# Reading an antibody interface with a DUF2922 protein

The target is a DUF2922 domain-containing protein from Bacillales. Its site comprises a helix, the glycine-rich loop that follows, and neighboring strands.

Target sequence: MDQTLELIFRTAGGKRMTLTVDAPKEGLTEAEVRQAMQEVIGSGVFGTDGHPVESAEAARIVSRGVTDIITA

Starting antibody Fv: VH: EVQLVESGGGLVKPGGSLRLSCAASGFTFSNYWMHWVRQTPEKRLEWVATINNNGSKTYFPDSVKGRFTISRDNAKNSLYLQMNSLRAEDTAVYYCARLPYIDVSGGTPEGDVWGQGTTVTVSS VL: DIVMTQTPLSLSVTPGQPASISCKSSQRLSPLIANLLFNWYLQKPGQSPQLLIYYASKRASGVPDRFSGSGSGTDFTLKISRVEAEDVGVYYCMQIYGGKLTFGGGTKVEIK

Predicted structure:
């Protein structure tokens, strides 16, 4: 079971931008995630279509399971 | 073609002032945070100043805080560094730089852009 | 201010041999995002610095797969599995925190 943390931002242009963090630690708090997102915003190096991220919108854990039906 | 061109460097005595300019072209300047980074004669890279895309936030290391001011004119695609109370340790090649925006949702990441630099020498 | 300590200060490497560069930050960032805000730069002779590794471990466009980055938190490593003549230059680590950029002191890599 692979987990990723998705950090969802809004840009100056109004678009969403999602950053993913692989294998996040267990027991994440809202405060830890909010602080990390503010550090991303304050870095100035993340954006899309040339527009930097401006605000944090959401964060979520996404889990993916794979069951092979056919194997070579 | 994306280009940054610095100007305004020169020889100045300790305690003096200089104003550096950086002309940007080939990209939408007002979308990007911009930086000044200097390279000392010892080849160390030292960050000097940062300004966000609309100029509402500025950041400086303690070594230049209170002596240097960063500004931008988005209508003229220009970035500026006002340097006051210059010291011998401010001697360096000064680069203006745009760091890449790293877009994780798709598209090719834009590369970093550095100018060729302008030399500032602070000497008696 | 944040201090980034690079070791070694210089490397003299026989072509085809590996090289390893360490960078330690005085600032402990959240493990969630520390790697996202850590880069390696290469400055080849006569050129401006160029991005080599971003997100601590991702190669920038055009960077050969003999370059790899690793680490987390405050300790980061750049490895060159087989040094080539075109890899000569000064390598810098860099961390971004709160809009501030901090560079390591540089590691000069040369061929012996």
């Amino acid at each position: 079971m692979d987990q990723t943390l998705e950090l969802i931002f809004r840009t100056a242009g109004g678009k969403r931008m999602t950053l993913t963090v692989d294998a996040p630690k267990e027991g994440l708090t809202e405060a830890e995630v909010r602080q990390a997102m503010q550090e991303v915003i304050g870095s100035g190096v993340f954006g899309t279509d040339g527009h930097p991220v401006e605000s944090a919108e959401a964060a979520r854990i996404v889990s993916r399971g794979v069951t092979d039906i056919i194997t070579a | 073609e994306v280009q940054l061109v610095e100007s305004g460097g020169g020889l100045v005595k300790p305690g003096g002032s200089l104003r550096l300019s950086c002309a940007a072209s080939g990209f939408t300047f007002s979308n990007y945070w911009m930086h000044w980074v200097r390279q000392t004669p010892e080849k160390r890279l030292e960050w000097v100043a940062t300004i966000n895309n609309n100029g509402s936030k500025t950041y400086f290391p303690d070594s230049v805080k209170g002596r240097f001011t960063i500004s931008r004119d988005n209508a003229k695609n220009s970035l500026y560094l006002q340097m006051n109370s210059l010291r011998a340790e401010d001697t360096a090649v000064y680069y203006c730089a745009r760091l890449p925006y790293i877009d994780v949702s798709g598209g090719t990441p834009e590369g970093d852009v550095w100018g060729q630099g302008t030399t500032v020498t602070v000497s008696s | 201010d944040i201090v980034m300590t690079q070791t070694p200060l210089s490397l003299s490497v026989t072509p085809g041999q590996p090289a390893s560069i360490s960078c330690k930050s005085s600032q402990r960032l959240s493990p969630l995002i520390a790697n996202l805000l850590f880069n390696w730069y290469l400055q080849k002779p006569g050129q401006s610095p160029q991005l080599l590794i971003y997100y601590a471990s991702k190669r920038a466009s055009g960077v050969p797969d003999r370059f790899s980055g690793s680490g987390s938190g405050t300790d980061f490593t750049l490895k060159i599995s087989r040094v080539e003549a075109e890899d000569v230059g000064v390598y810098y680590c860099m961390q971004i925190y709160g809009g501030k950029l901090t560079f390591g002191g540089g590691t000069k890599v040369e061929i012996k």

All structures and binding changes here are computed, not measured. Numbering is sequential along each chain. Each round modifies the running best, and substitutions carry forward only where stated.

## Round 1

What happens with heavy-chain Y101F in CDR-H3 and light-chain I33V in CDR-L1?

The pair is expected to help, and both carry forward. Without its hydroxyl, the heavy-chain ring keeps target G47 and G50 and trades H51 for V45, F46 and P52, plausibly better partners for a nonpolar group. The smaller valine keeps target A36 and V40 but leaves E39. Neither substitution can be credited alone.

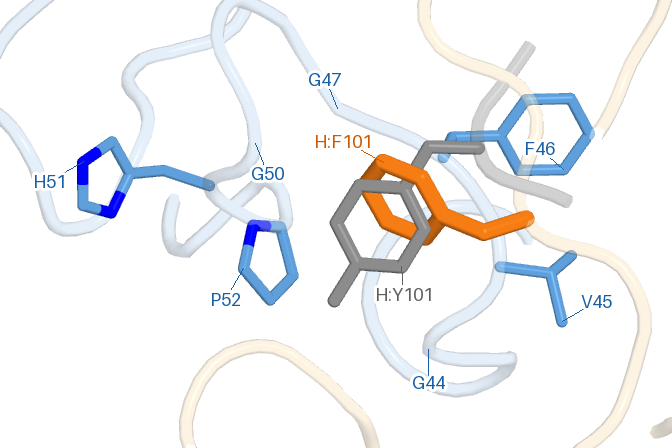
Heavy-chain Y101F, old side chain gray and new orange, beside target V45, F46 and P52 in blue. Each close-up shows one of several predicted models, with close polar atoms joined by dashes; some don't hold up in repeat predictions, and the text doesn't count them.

## Round 2

How does heavy-chain L99V fare with light-chain G99T in CDR-L3?

The calculation disfavors them. Shortening the CDR-H3 leucine removes its hydrophobic contact with target V45, while the light-chain backbone hydrogen bond moves from target G42 to S43. Either change could be responsible.

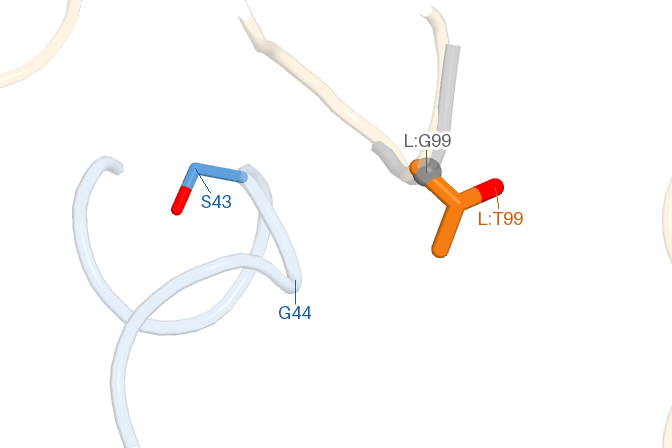
Light-chain G99T near target S43 and G44, with the old binder superimposed on the new pose.

## Round 3

What does light-chain L32R do in CDR-L1?

It is predicted to be harmful. Leucine nestles among target L5, L28, V33 and A36, whereas arginine lies against V21 and P24. That hydrophobic patch probably accommodates a charge poorly.

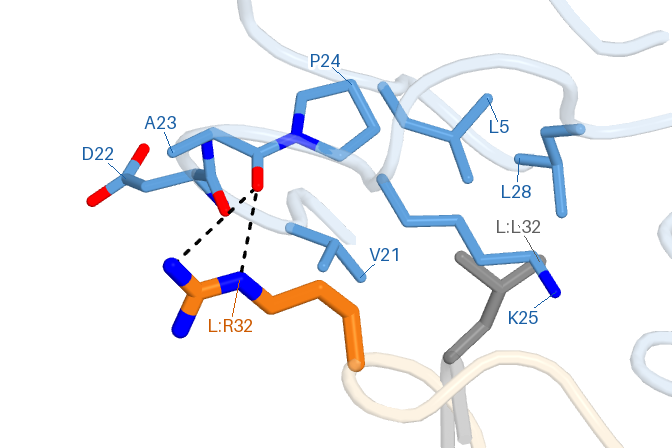
Light-chain L32R with target L5, V21, P24 and L28.

## Round 4

What follows from light-chain S30V and L36G, both in CDR-L1?

Predicted binding stays about the same. Valine touches target Q35, A36 and E39 but lacks the backbone hydrogen bond to E39, and glycine gives up most of leucine's contact with target F46. Gains and losses may cancel.

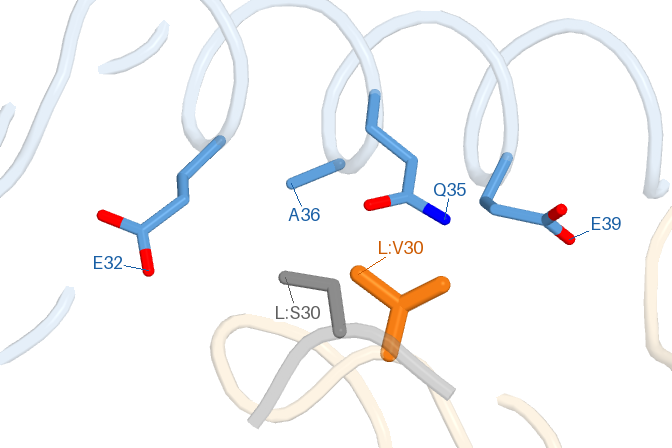
Light-chain S30V beside target Q35, A36 and E39.

## Round 5

How do heavy-chain I102V and light-chain L36R perform together?

They are predicted to be harmless. Valine preserves the CDR-H3 backbone hydrogen bonds to target V45 and G47. Arginine retains contact with target F46, reaches L19 and bonds to the T20 backbone, without evident benefit.

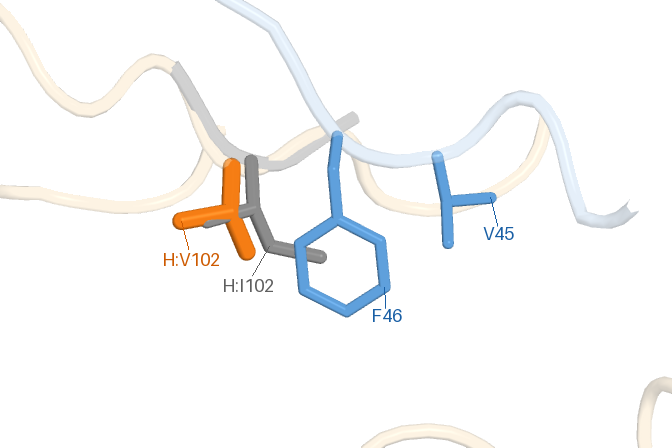
Heavy-chain I102V with target V45 and F46.

## Round 6

What about heavy-chain I102V alone?

It is expected to make little difference. Both residues touch target F46 and bond to V45 and G47 through the backbone, so isoleucine's extra carbon appears dispensable.

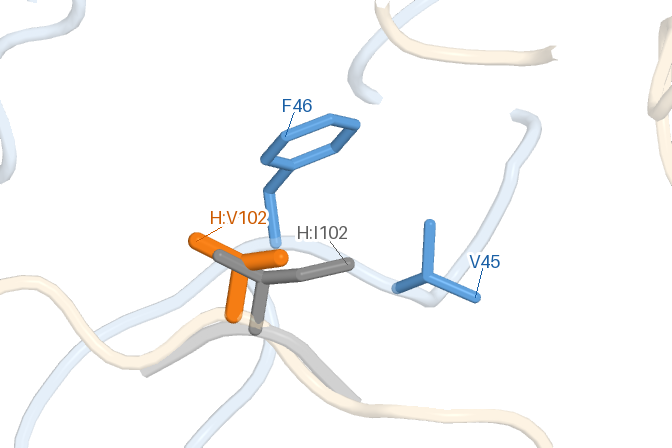
Target V45 and F46 beside heavy-chain I102V.

## Round 7

How does CDR-H3 respond to heavy-chain V104P?

The calculation favors proline, which joins the running best. It keeps target M17 and adds L19 but, lacking an amide hydrogen, loses the backbone bond with G47. Its ring may hold the loop in a suitable shape against this nonpolar surface.

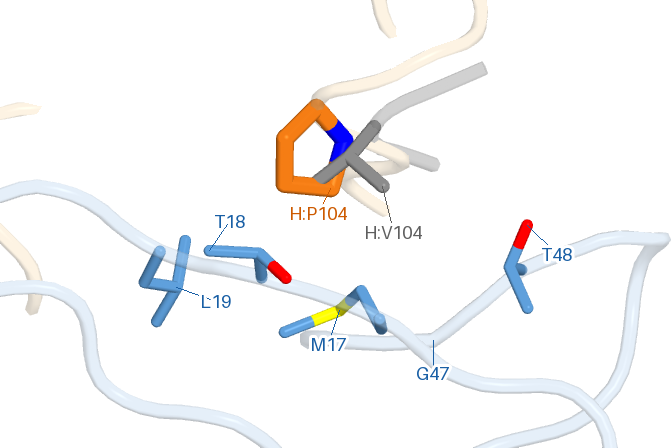
Heavy-chain V104P near target M17, L19 and G47.

## Round 8

What comes of the neighboring heavy-chain substitution S105E?

The prediction is essentially unchanged. Serine only grazes target T48, while glutamate hydrogen-bonds to the T18 backbone. The cost of stripping water from a charged group may offset that bond.

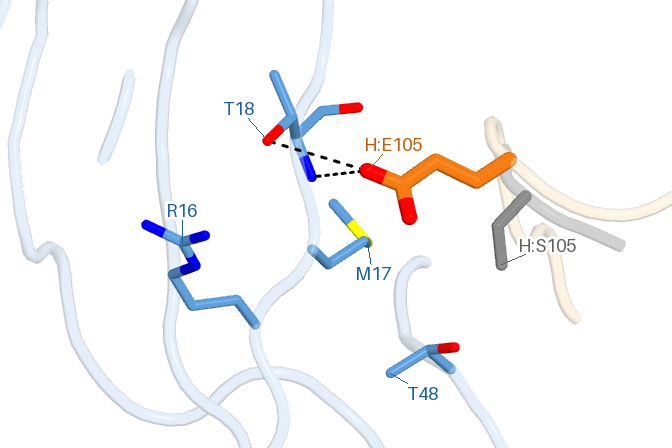
Heavy-chain S105E with target T18 and T48.

## Round 9

What is the effect of heavy-chain P100R in CDR-H3?

It is predicted to be helpful and is kept. Both residues merely brush target V45, so contacts do not explain the gain. Loop flexibility or attraction to the net negative target might contribute.

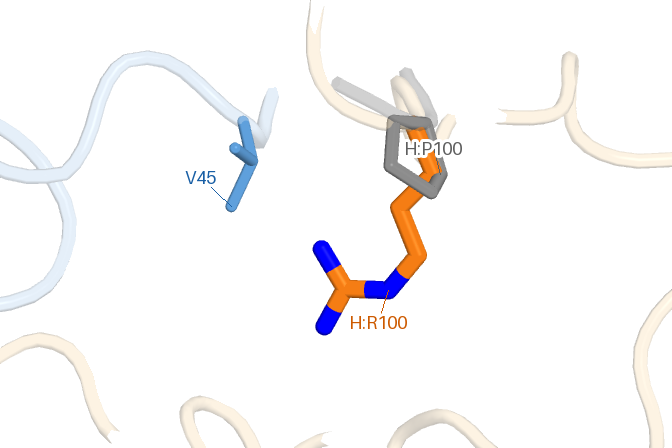
Heavy-chain P100R near target V45.

## Round 10

How does light-chain G98L fare in CDR-L3?

The calculation is indifferent. Glycine's backbone hydrogen bond to target E39 gives way to glancing contacts with Q38, E39 and G42. Light-chain S30 picks up a backbone bond to target E39, perhaps compensating.

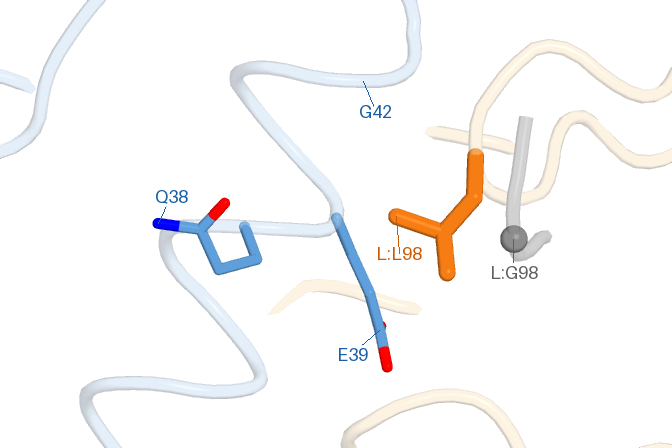
Light-chain G98L beside target Q38, E39 and G42.

## Round 11

What does heavy-chain R100E do?

It is expected to hurt greatly. Contact with target V45 stays marginal, though heavy-chain N53 loses target P52 and heavy-chain F101 loses target F46. Repulsion from the acidic target or a shifted loop could be the cause.

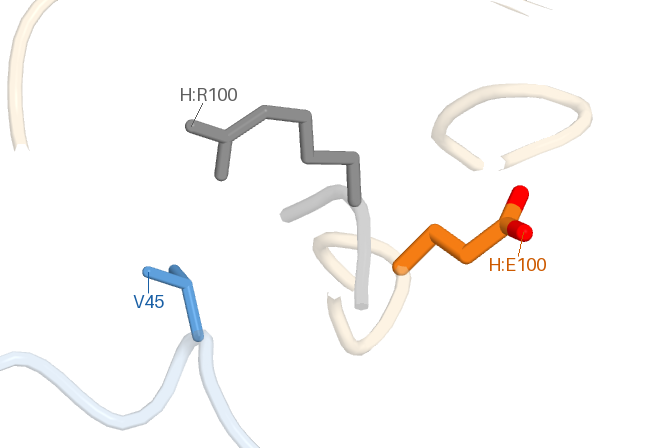
Heavy-chain R100E near target V45.

## Round 12

What follows from heavy-chain D103N in CDR-H3?

The calculation strongly disfavors it. Aspartate hydrogen-bonds to target T48 and the D49 backbone, whereas asparagine only skims M17, G47 and T48. Their sizes are similar, which suggests that the carboxylate, a stronger hydrogen-bond acceptor, matters here.

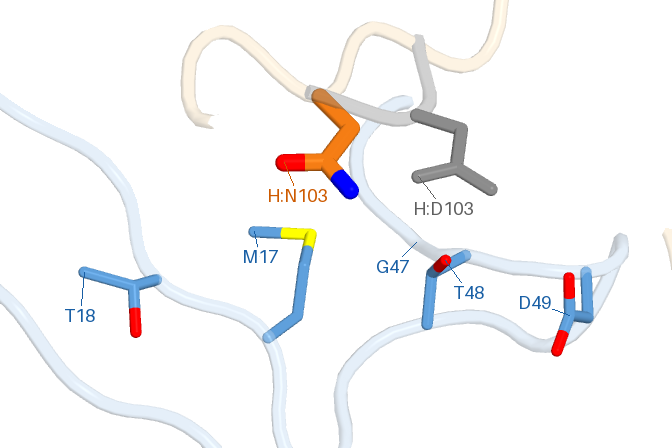
Heavy-chain D103N with target G47, T48 and D49.

## Round 13

How does heavy-chain P104I compare with the running best?

It is expected to hurt. Isoleucine keeps target M17, adds T48 and restores the backbone bond with G47, but heavy-chain D103 loses its bond to target T48. Both valine and isoleucine trail proline, suggesting that loop shape outweighs the restored bond.

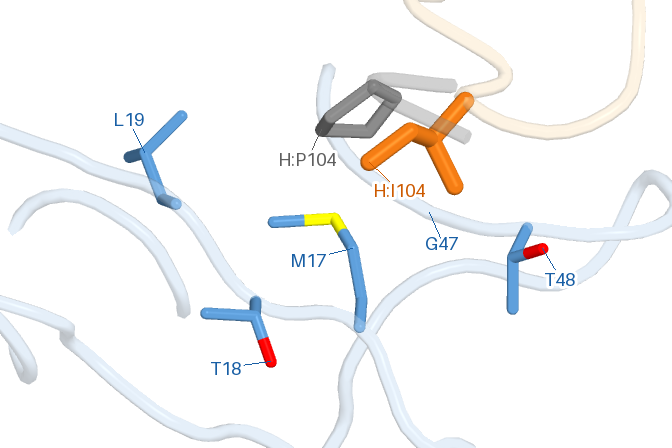
Heavy-chain P104I beside target M17, G47 and T48.

## Round 14

What happens when heavy-chain N31D in CDR-H1 accompanies heavy-chain F101Q?

The pair is predicted to be very harmful. Aspartate loosens the contact with target G50. Glutamine bonds to the backbone of target G50 and H51 but abandons V45 and P52. Lost hydrophobic packing is a plausible cause, though the added negative charge could also matter.

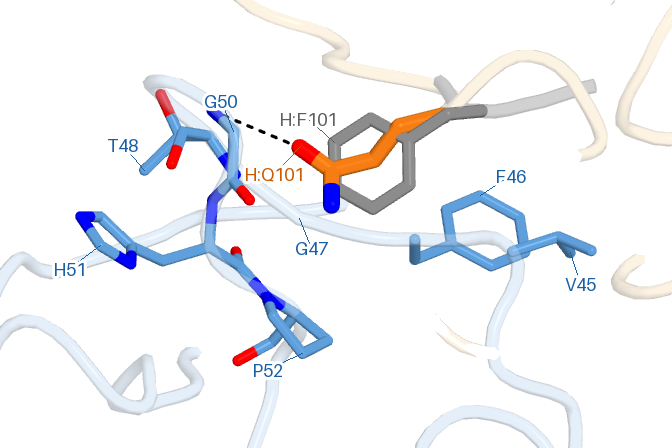
Heavy-chain F101Q among target V45, G50, H51 and P52.

## Round 15

What is the effect of heavy-chain W33T in CDR-H1?

It is predicted to be harmless. Tryptophan covers target G42, S43, G44 and P52, while threonine scarcely reaches S43 and G44. The ring may contribute little, or a new backbone bond between light-chain G98 and target S43 may compensate.

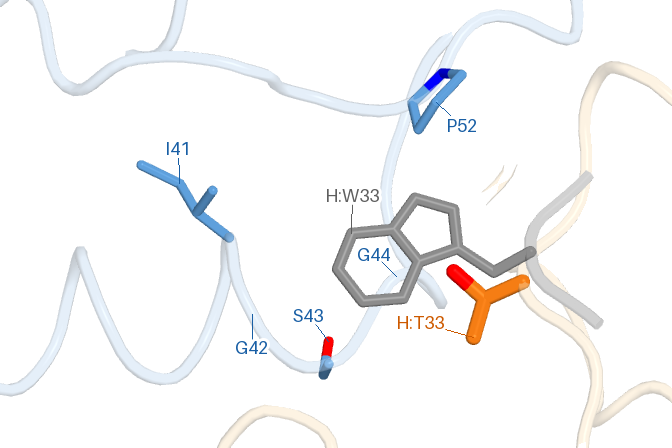
Heavy-chain W33T with target G42, S43, G44 and P52.

## Round 16

How do heavy-chain R100M and I102V combine with light-chain P31E and L36K?

Little change is expected. Methionine and valine reproduce their predecessors' contacts. Glutamate grazes target K25 where proline had no steady partner, and lysine keeps target L19 while bonding to the T20 backbone. Positive charge at heavy-chain 100 may therefore be optional, unless the other substitutions mask its loss.

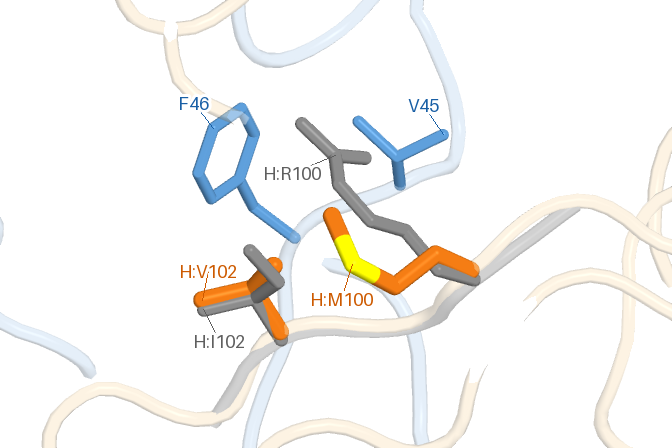
Heavy-chain I102V and R100M near target V45 and F46.

## Round 17

What comes of heavy-chain N53H and N54Y in CDR-H2, with light-chain L36M and G98L?

The calculation favors the set, and all are kept. Histidine retains target P52 and hydrogen-bonds to E54. Tyrosine, replacing an asparagine with no steady contact, also bonds to target E54 and rests against it. Methionine meets target F46 instead of L19, and leucine exchanges glycine's bond with target E39 for packing.

Hydrogen-bond donors suit a carboxylate, so the CDR-H2 changes may explain the gain. However, only light-chain G98L has been tested alone, with a neutral result.

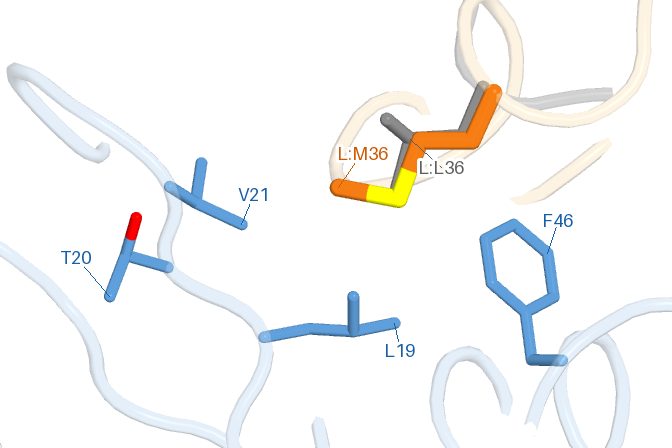
Light-chain L36M with target L19 and F46.

## The resulting design

The overall best comes from round 17 and is predicted to bind far better than the start. It carries heavy-chain N53H, N54Y, P100R, Y101F and V104P, plus light-chain I33V, L36M and G98L.

Final sequences: VH: EVQLVESGGGLVKPGGSLRLSCAASGFTFSNYWMHWVRQTPEKRLEWVATINHYGSKTYFPDSVKGRFTISRDNAKNSLYLQMNSLRAEDTAVYYCARLRFIDPSGGTPEGDVWGQGTTVTVSS VL: DIVMTQTPLSLSVTPGQPASISCKSSQRLSPLVANMLFNWYLQKPGQSPQLLIYYASKRASGVPDRFSGSGSGTDFTLKISRVEAEDVGVYYCMQIYLGKLTFGGGTKVEIK

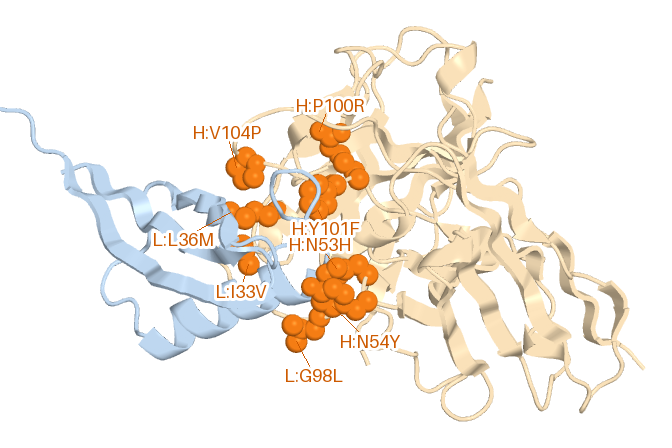
The final complex, with target pale blue, binder pale orange and substituted side chains as orange spheres.

## What this target wants

The predictions favor a CDR-H3 fitted along the target loop from V45 to P52. On the heavy chain, that means phenylalanine at 101, isoleucine or valine making backbone bonds at 102, aspartate at 103 facing target T48, and proline at 104 against target M17. They also favor arginine at heavy-chain 100, for uncertain reasons, and leucine at light-chain 32 in the hydrophobic patch.

Support for heavy-chain L99, and for donors at heavy-chain 53 and 54 facing target E54, comes only from combined substitutions. Heavy-chain 33 and 105 and light-chain 36 and 98 appear tolerant.

The calculation disfavors glutamate at heavy-chain 100, asparagine at heavy-chain 103, arginine at light-chain 32 and possibly a polar residue at heavy-chain 101. An added hydrogen bond does not by itself ensure better predicted binding.